# Mutating a nanobody against a Clostridia restriction endonuclease

Our target was a restriction endonuclease from Clostridia, or possibly one domain of it.

Target sequence: MEEIRRVERAICALRTGPGQTEMQLHAQVARALAEAGLEAEHEANLGGGRRIDFLCGGVGVEVKRGKPVRGALLRQLARYAQSDAIRGIVLVVERSAHLPATVGGKPVRVVSLNRQWGISLP

Starting nanobody, numbered sequentially along the chain: QVQLQESGGGLVQAGGSLRLSCTTSGLTTGIIIMSWFRQAPGEEREFVGAISGSGSKSDYADSVKGRFTISRDNAKNTFYLQMNSLKTEDTAVYYCAALVLGTRRRPGVPEYWGQGTQVTVSS

Predicted structure:
Amino acid sequence: MEEIRRVERAICALRTGPGQTEMQLHAQVARALAEAGLEAEHEANLGGGRRIDFLCGGVGVEVKRGKPVRGALLRQLARYAQSDAIRGIVLVVERSAHLPATVGGKPVRVVSLNRQWGISLP
Amino acid sequence: QVQLQESGGGLVQAGGSLRLSCTTSGLTTGIIIMSWFRQAPGEEREFVGAISGSGSKSDYADSVKGRFTISRDNAKNTFYLQMNSLKTEDTAVYYCAALVLGTRRRPGVPEYWGQGTQVTVSS
Repeated sequence: MEEIRRVERAICALRTGPGQTEMQLHAQVARALAEAGLEAEHEANLGGGRRIDFLCGGVGVEVKRGKPVRGALLRQLARYAQSDAIRGIVLVVERSAHLPATVGGKPVRVVSLNRQWGISLP
Repeated sequence: QVQLQESGGGLVQAGGSLRLSCTTSGLTTGIIIMSWFRQAPGEEREFVGAISGSGSKSDYADSVKGRFTISRDNAKNTFYLQMNSLKTEDTAVYYCAALVLGTRRRPGVPEYWGQGTQVTVSS
């Protein structure tokens, strides 16, 4: 949907260097969303003990540093997708992640930050 | 008016411990990140560590990892830096800084800084 593409596009505009902490990435994502004119809630409570890094309209944003374990990541995204506040998810990763186009019947988009450097991470 | 105020600095012997506080006031929106920085005489300001507004995630510089811990008060207006096993190299002015969600009057992600508190570690 258009709202998930707007969030994805805003985050794709990020310019990050290597060596960023997860908290620094959170700050940069917050700035990118604000620059795109998008209002977001940081560390949004989705109920049932679920907290997502950002909620921007109906779009959840999760920031993962390093290489997440795929099975655990999919379970986490499926838990987010159970919330009626979520219509789609944008996953922000330093390294590539291969995910299905939907999780819990809701669209998922992946933004890989390392491609902006022209560097392959191990 | 948003204000950050550090406290708890002082003189301590090497190997000792000290806890700094950062008290926030005047915030109408949430804190995204609370960070601690330090600056020794003649040096550039150095990142020490950071904690998310909720307290659920934290990161530390390698030079302090395992010795320093950032936490927050459950009342949500005070953050702490617990410094253990202090070394003379930890002597510096310590600053807290917050990135917060903007408001309609001040959109974006504004950044606020405290005035600093001196920590002196003697041998």

Nobody measured binding here, so every structure and effect I describe is a computed prediction.

Step 1. The V100→D variant, mutated in the binder's CDR3, was compared with the starting sequence, our first working design, and its predicted binding was judged far worse. The valine had made no stable contact with the target, yet with aspartate there the model could not place the nanobody reliably. Perhaps the valine helped shape the loop in a way that a charged side chain could not. We kept V100.

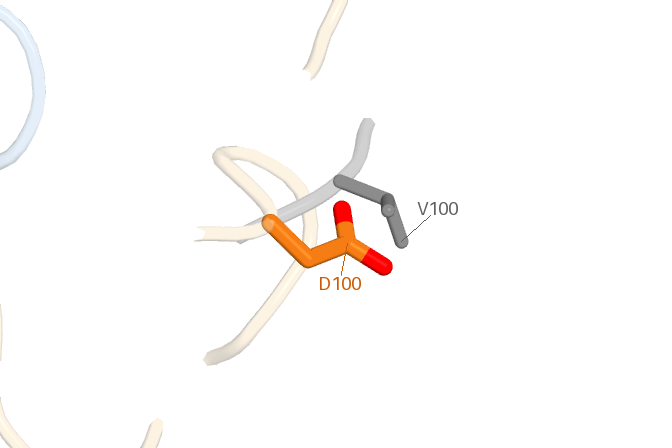
V100→D, with the old side chain in gray and the new one in orange; target residues, blue in these close-ups, are too distant to be drawn here. Dashes in these pictures mark polar contacts in a single prediction; the text goes by what most predictions agree on, which may be fewer bonds.

Step 2. G102→S, also in CDR3, was predicted to be highly favorable for binding. Neither the glycine nor the serine touched the target consistently, so the contacts did not explain the gain. Serine allows a backbone less freedom than glycine does, and it may have steadied the loop, but that is an inference. The mutation became part of the working design.

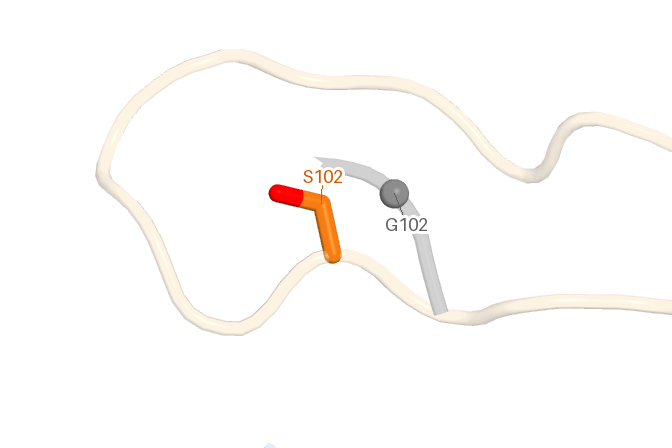
G102→S in CDR3, with no target residue near enough to be drawn.

Step 3. The model said that G53→K, in CDR2, greatly weakened the interface with the target. The glycine had made a hydrogen bond from its backbone to target E43, whereas the lysine variant had no dependable binding arrangement. You might have expected a positive charge to be welcome beside a glutamate, but a nearby opposite charge was evidently not enough. We left the lysine behind.

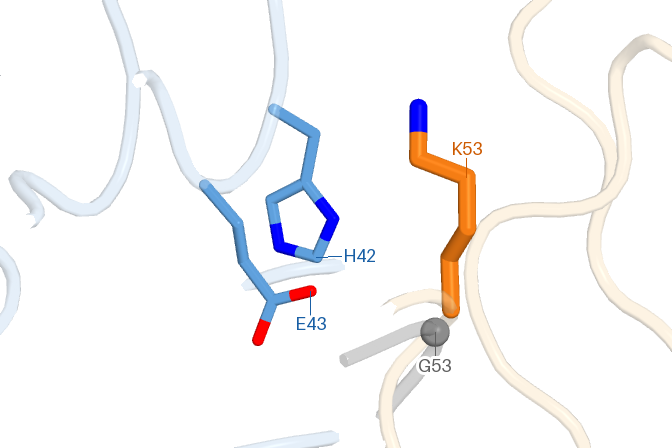
G53→K, shown with target H42 and E43.

Step 4. When G53→W was made at that same position, the binder's predicted affinity climbed. The tryptophan only grazed target E43, the glycine's backbone hydrogen bond was gone, and binder S52 no longer rested against target M23. Elsewhere, though, the binder's framework residue F47 met target Q24, its L101 met target E41, and its E111 formed a salt bridge with target R31. The benefit was therefore probably indirect, with the large ring encouraging contacts well outside CDR2. We carried W53 forward alongside S102.

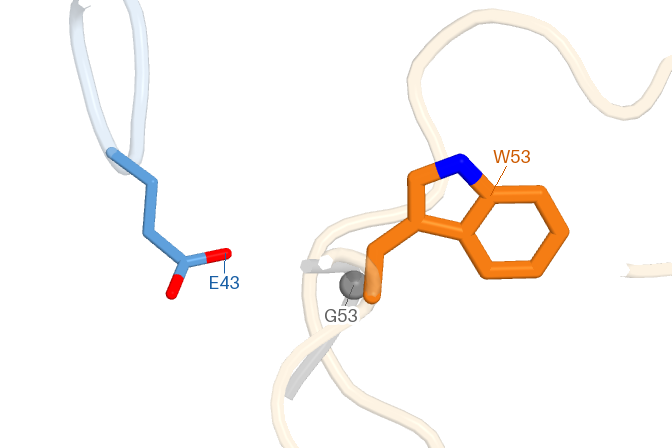
G53→W, shown with target E43.

Step 5. Relative to the working design, S54→L in CDR2 sharply weakened the predicted association with the target. The serine had held target E43 through both its backbone and its hydroxyl. Leucine kept the backbone bond but could offer the carboxylate only a greasy side chain. The nanobody shifted, and although its S52, W53 and G55 made new contacts with E43, its I33, F47 and D59 lost their packing against target H26, Q24 and T21, respectively. The hydroxyl seemed to matter for seating the whole binder, and S54 stayed.

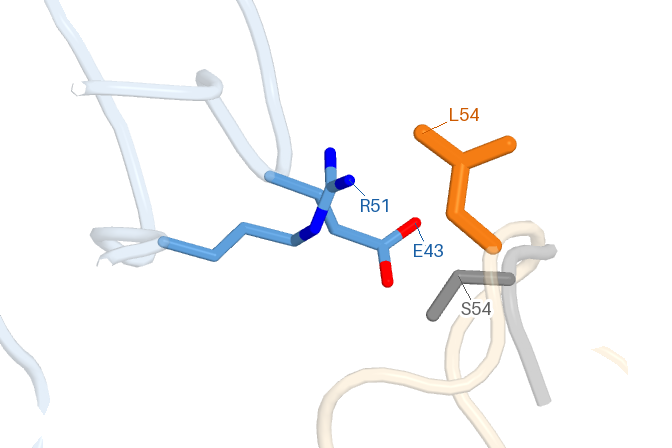
S54→L, shown with target E43 and R51.

Step 6. In terms of binding the target, I32→V in CDR1 was predicted to make the binder far inferior to the working design. Both side chains lay against target H42, with valine just one carbon smaller. Binder P107 picked up contacts with target A34, L38 and E39, while binder F47 came away from target Q24. My reading is that the full isoleucine gave a fit that the added CDR3 contacts could not replace. We retained I32.

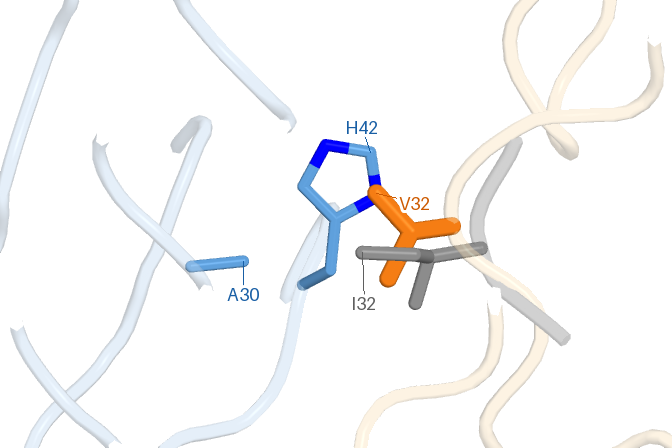
I32→V, shown with target A30 and H42.

Step 7. The I33→V variant, one residue further along CDR1, was set against the working design, and its computed binding was judged much worse. The isoleucine had nestled against M23, H26 and A27, along one face of a target helix. With valine, the model found no convincing way to dock the binder. This largely nonpolar patch apparently needed the reach of the longer side chain, so I33 remained.

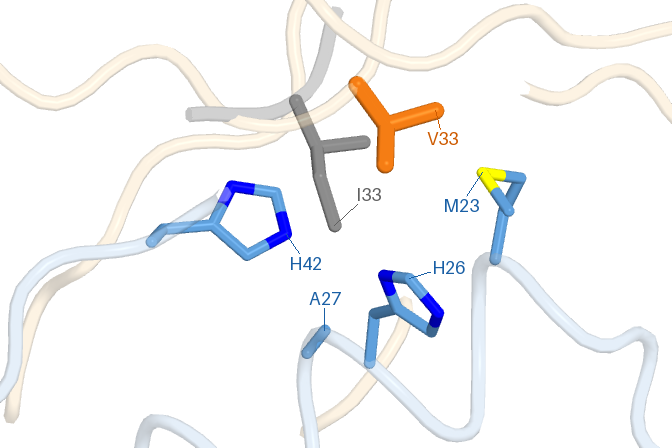
I33→V, shown with target M23, H26, A27 and H42.

Step 8. S52→M, in CDR2, was computed to be strongly unfavorable for binding. The serine had formed a hydrogen bond with target E43, and methionine replaced it with packing against target M23, H26, H42 and E43. Meanwhile, binder I33 lost target A27, and binder S54 lost its backbone bond to E43. Touching more of the target did not help, probably because the larger side chain gave up a well-placed hydroxyl and disturbed its neighbors. We did not take it forward.

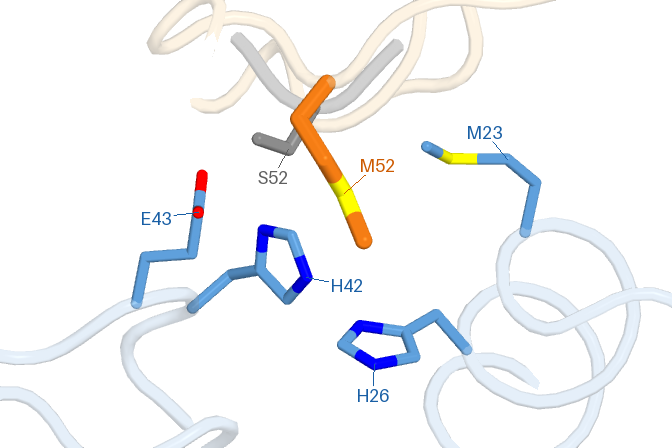
S52→M, shown with target M23, H26, H42 and E43.

Step 9. According to the model, S52→R weakened the interface with the target. In place of the serine's hydrogen bond, arginine lay along target E43 and formed salt bridges with both it and target E22, but it also brought its positive charge close to target R51. Binder S54 lost its hydrogen bonds to E43, and binder I33 again lost target A27. The salt bridges may explain why the setback was milder than with methionine, but serine still kept its place.

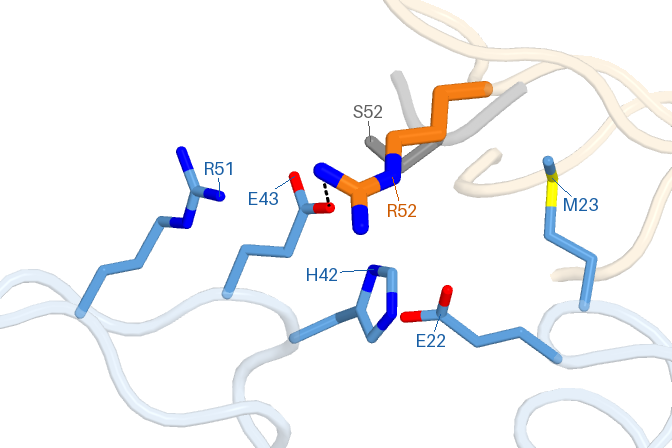
S52→R, shown with target E22, M23, H42, E43 and R51.

Step 10. With A50→M in CDR2, the binder's expected affinity fell steeply. The alanine's methyl group had sat directly against target M23, and the methionine variant could not be positioned on the target with any certainty. Both residues are hydrophobic, so I would suspect size: the target's own methionine probably filled the available space already. We stayed with A50.

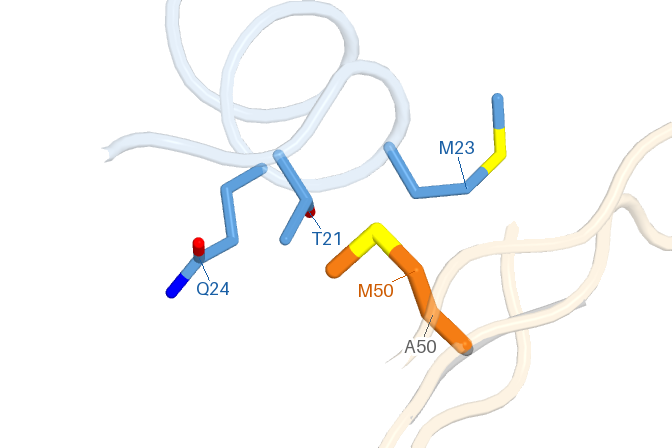
A50→M, with the variant laid onto the earlier design's pose, shown with target T21, M23 and Q24.

Step 11. Compared with the working design, V109→A in CDR3 strengthened the modelled association with the target. Valine had touched target A30 and R31, while alanine touched only R31, and binder S54 also lost its backbone bond to target E43. Those losses did not account for an improvement. A smaller side chain may simply have let CDR3 sit more comfortably beside the target helix. A109 joined W53 and S102 in the working design.

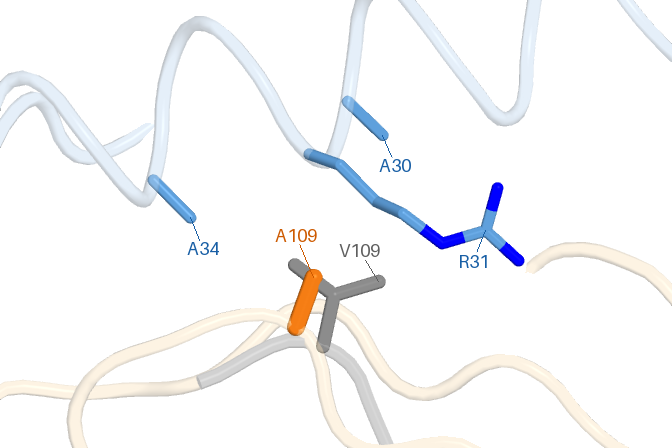
V109→A, shown with target A30, R31 and A34.

Step 12. For binding the target, I33→A in CDR1 was expected to leave the binder greatly inferior to the working design. Where isoleucine had spanned target M23, H26 and A27, alanine reached only M23. The nanobody moved, bringing its I32 onto target A27, its S52 onto target M23, and its W53 backbone into a hydrogen bond with target E43. In exchange, binder F47 lost target Q24 and binder D59 lost target T21. Together with the valine result, this suggested that shortening residue 33 removed a central support, and we kept the isoleucine.

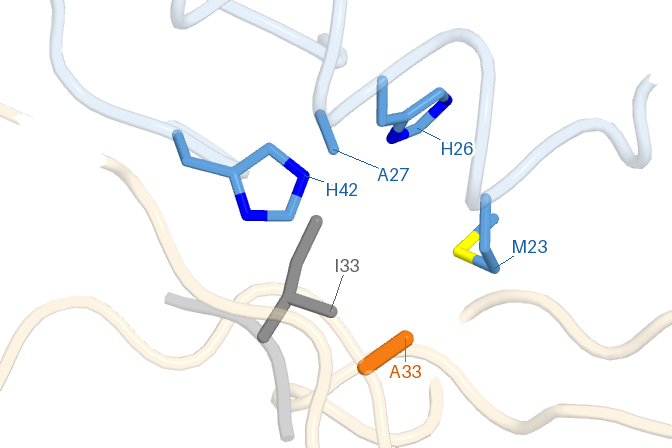
I33→A, shown with target M23, H26, A27 and H42.

Step 13. The L99→V variant, in CDR3, was weighed against the working design, and its predicted binding was judged worse. Leucine and valine both rested on target A27, and binder R104 even gained a salt bridge with target E39, so the contacts offered no clear cause. Valine is shorter and branches closer to the backbone, which may have made it a poorer match for the helix surface. L99 was retained.

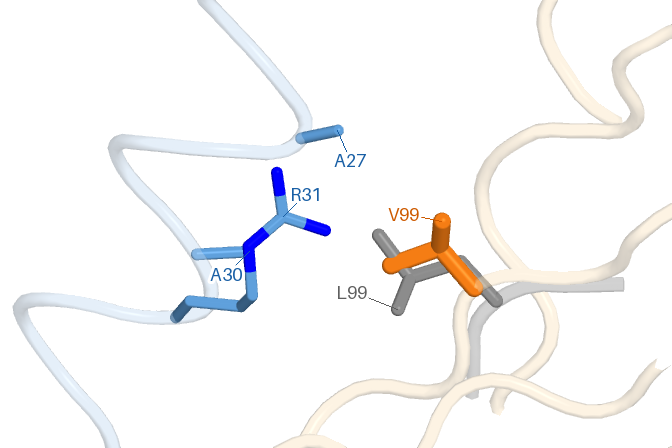
L99→V, shown with target A27, A30 and R31.

Step 14. D59→T, in CDR2, came out of the prediction as very unfavorable for binding. The aspartate had packed against target T21 and M23 while making hydrogen bonds to T21 and to the backbone of target E22 and M23. With threonine, no trustworthy complex emerged. These target residues lie at the start of a helix, where exposed backbone amides suit a negative carboxylate, and a neutral hydroxyl presumably could not do the same job. We kept D59.

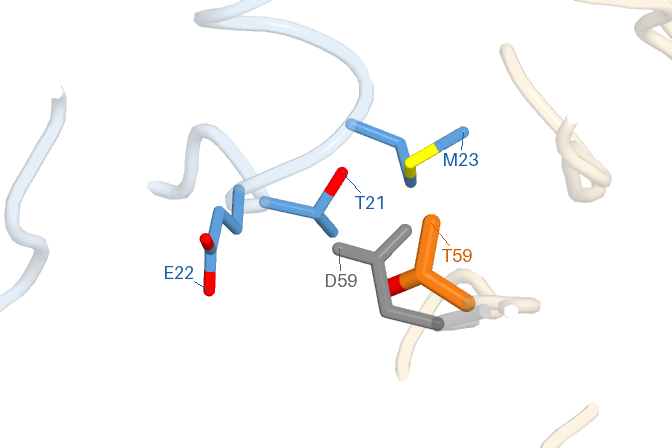
D59→T, shown with target T21, E22 and M23.

Step 15. The model indicated that I32→H, in CDR1, severely weakened the interface with the target. Histidine preserved the isoleucine's packing against target H42 and added a backbone hydrogen bond to it, so you could not have read this result from the contacts. Since valine had also fared badly, the position seemed to favor the particular size and nonpolar shape of isoleucine. The working design was unchanged.

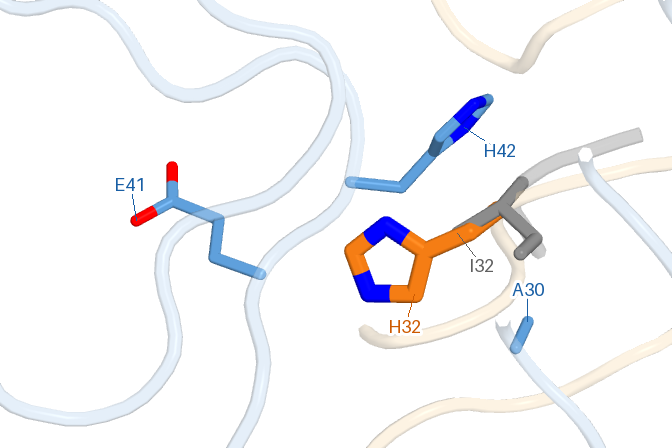
I32→H, shown with target A30, E41 and H42.

Step 16. When S52→D was made in CDR2, the binder's computed affinity dropped a long way. The serine's hydrogen bond to target E43 disappeared, and the aspartate merely brushed target M23. Binder S54 and S56 lost their hydrogen bonds to E43 too, and binder R104 lost its backbone bond to target E39. Most likely, the new negative charge repelled E43 and broke up the cluster of hydroxyls around it. S52 stayed.

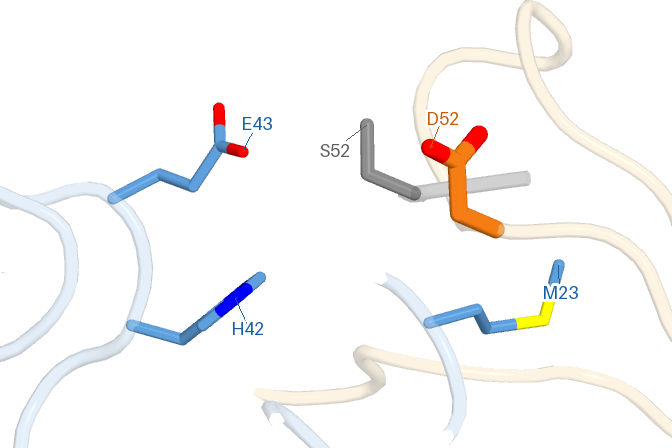
S52→D, shown with target M23, H42 and E43.

The best design overall carried G53→W, G102→S and V109→A. It was predicted to bind far better than the starting nanobody, and its interface was modelled with confidence.

Final sequence: QVQLQESGGGLVQAGGSLRLSCTTSGLTTGIIIMSWFRQAPGEEREFVGAISWSGSKSDYADSVKGRFTISRDNAKNTFYLQMNSLKTEDTAVYYCAALVLSTRRRPGAPEYWGQGTQVTVSS

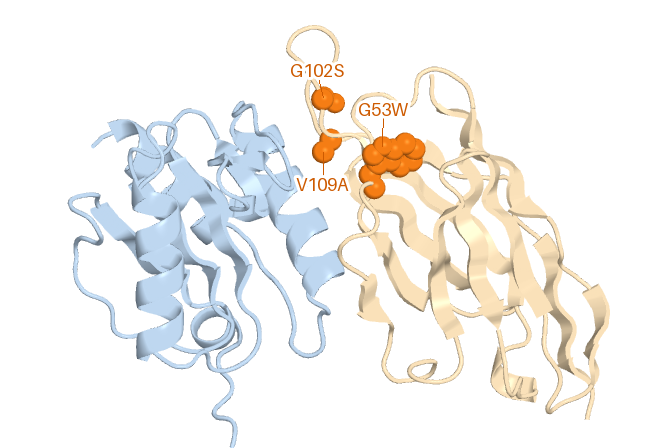
The whole final complex, with the target in pale blue, the binder in pale orange, and the side chains that differ from the start as orange spheres.

So what did this target want from a binder? Around target E43, the predictions favored small, neutral hydrogen-bond donors, supplied by binder S52, S54 and S56. At the start of the target helix, around T21 to M23, they favored the carboxylate of binder D59. Salt bridges from binder K57 to target E22 and D53, and from binder E111 to target R31, added to these polar contacts, although neither binder position was mutated.

For packing, the predictions favored nonpolar side chains of closely matched size: binder I33 across target M23, H26 and A27, binder I32 on target H42, binder L99 on target A27, and the binder's small A50 and A109 against target M23 and R31, respectively. They also preferred tryptophan at binder position 53 and serine at 102, where the benefit appeared to be indirect.

What they argued against in the binder was shortening I32, I33 or L99, putting histidine at 32, adding bulk at 50, and giving up the hydroxyls at 52 and 54 or the carboxylate at 59. The charges tried at 52, 53 and 100 were disfavored as well. On this target, the predictions favored preserving the closely fitted core and tuning the loop residues around it.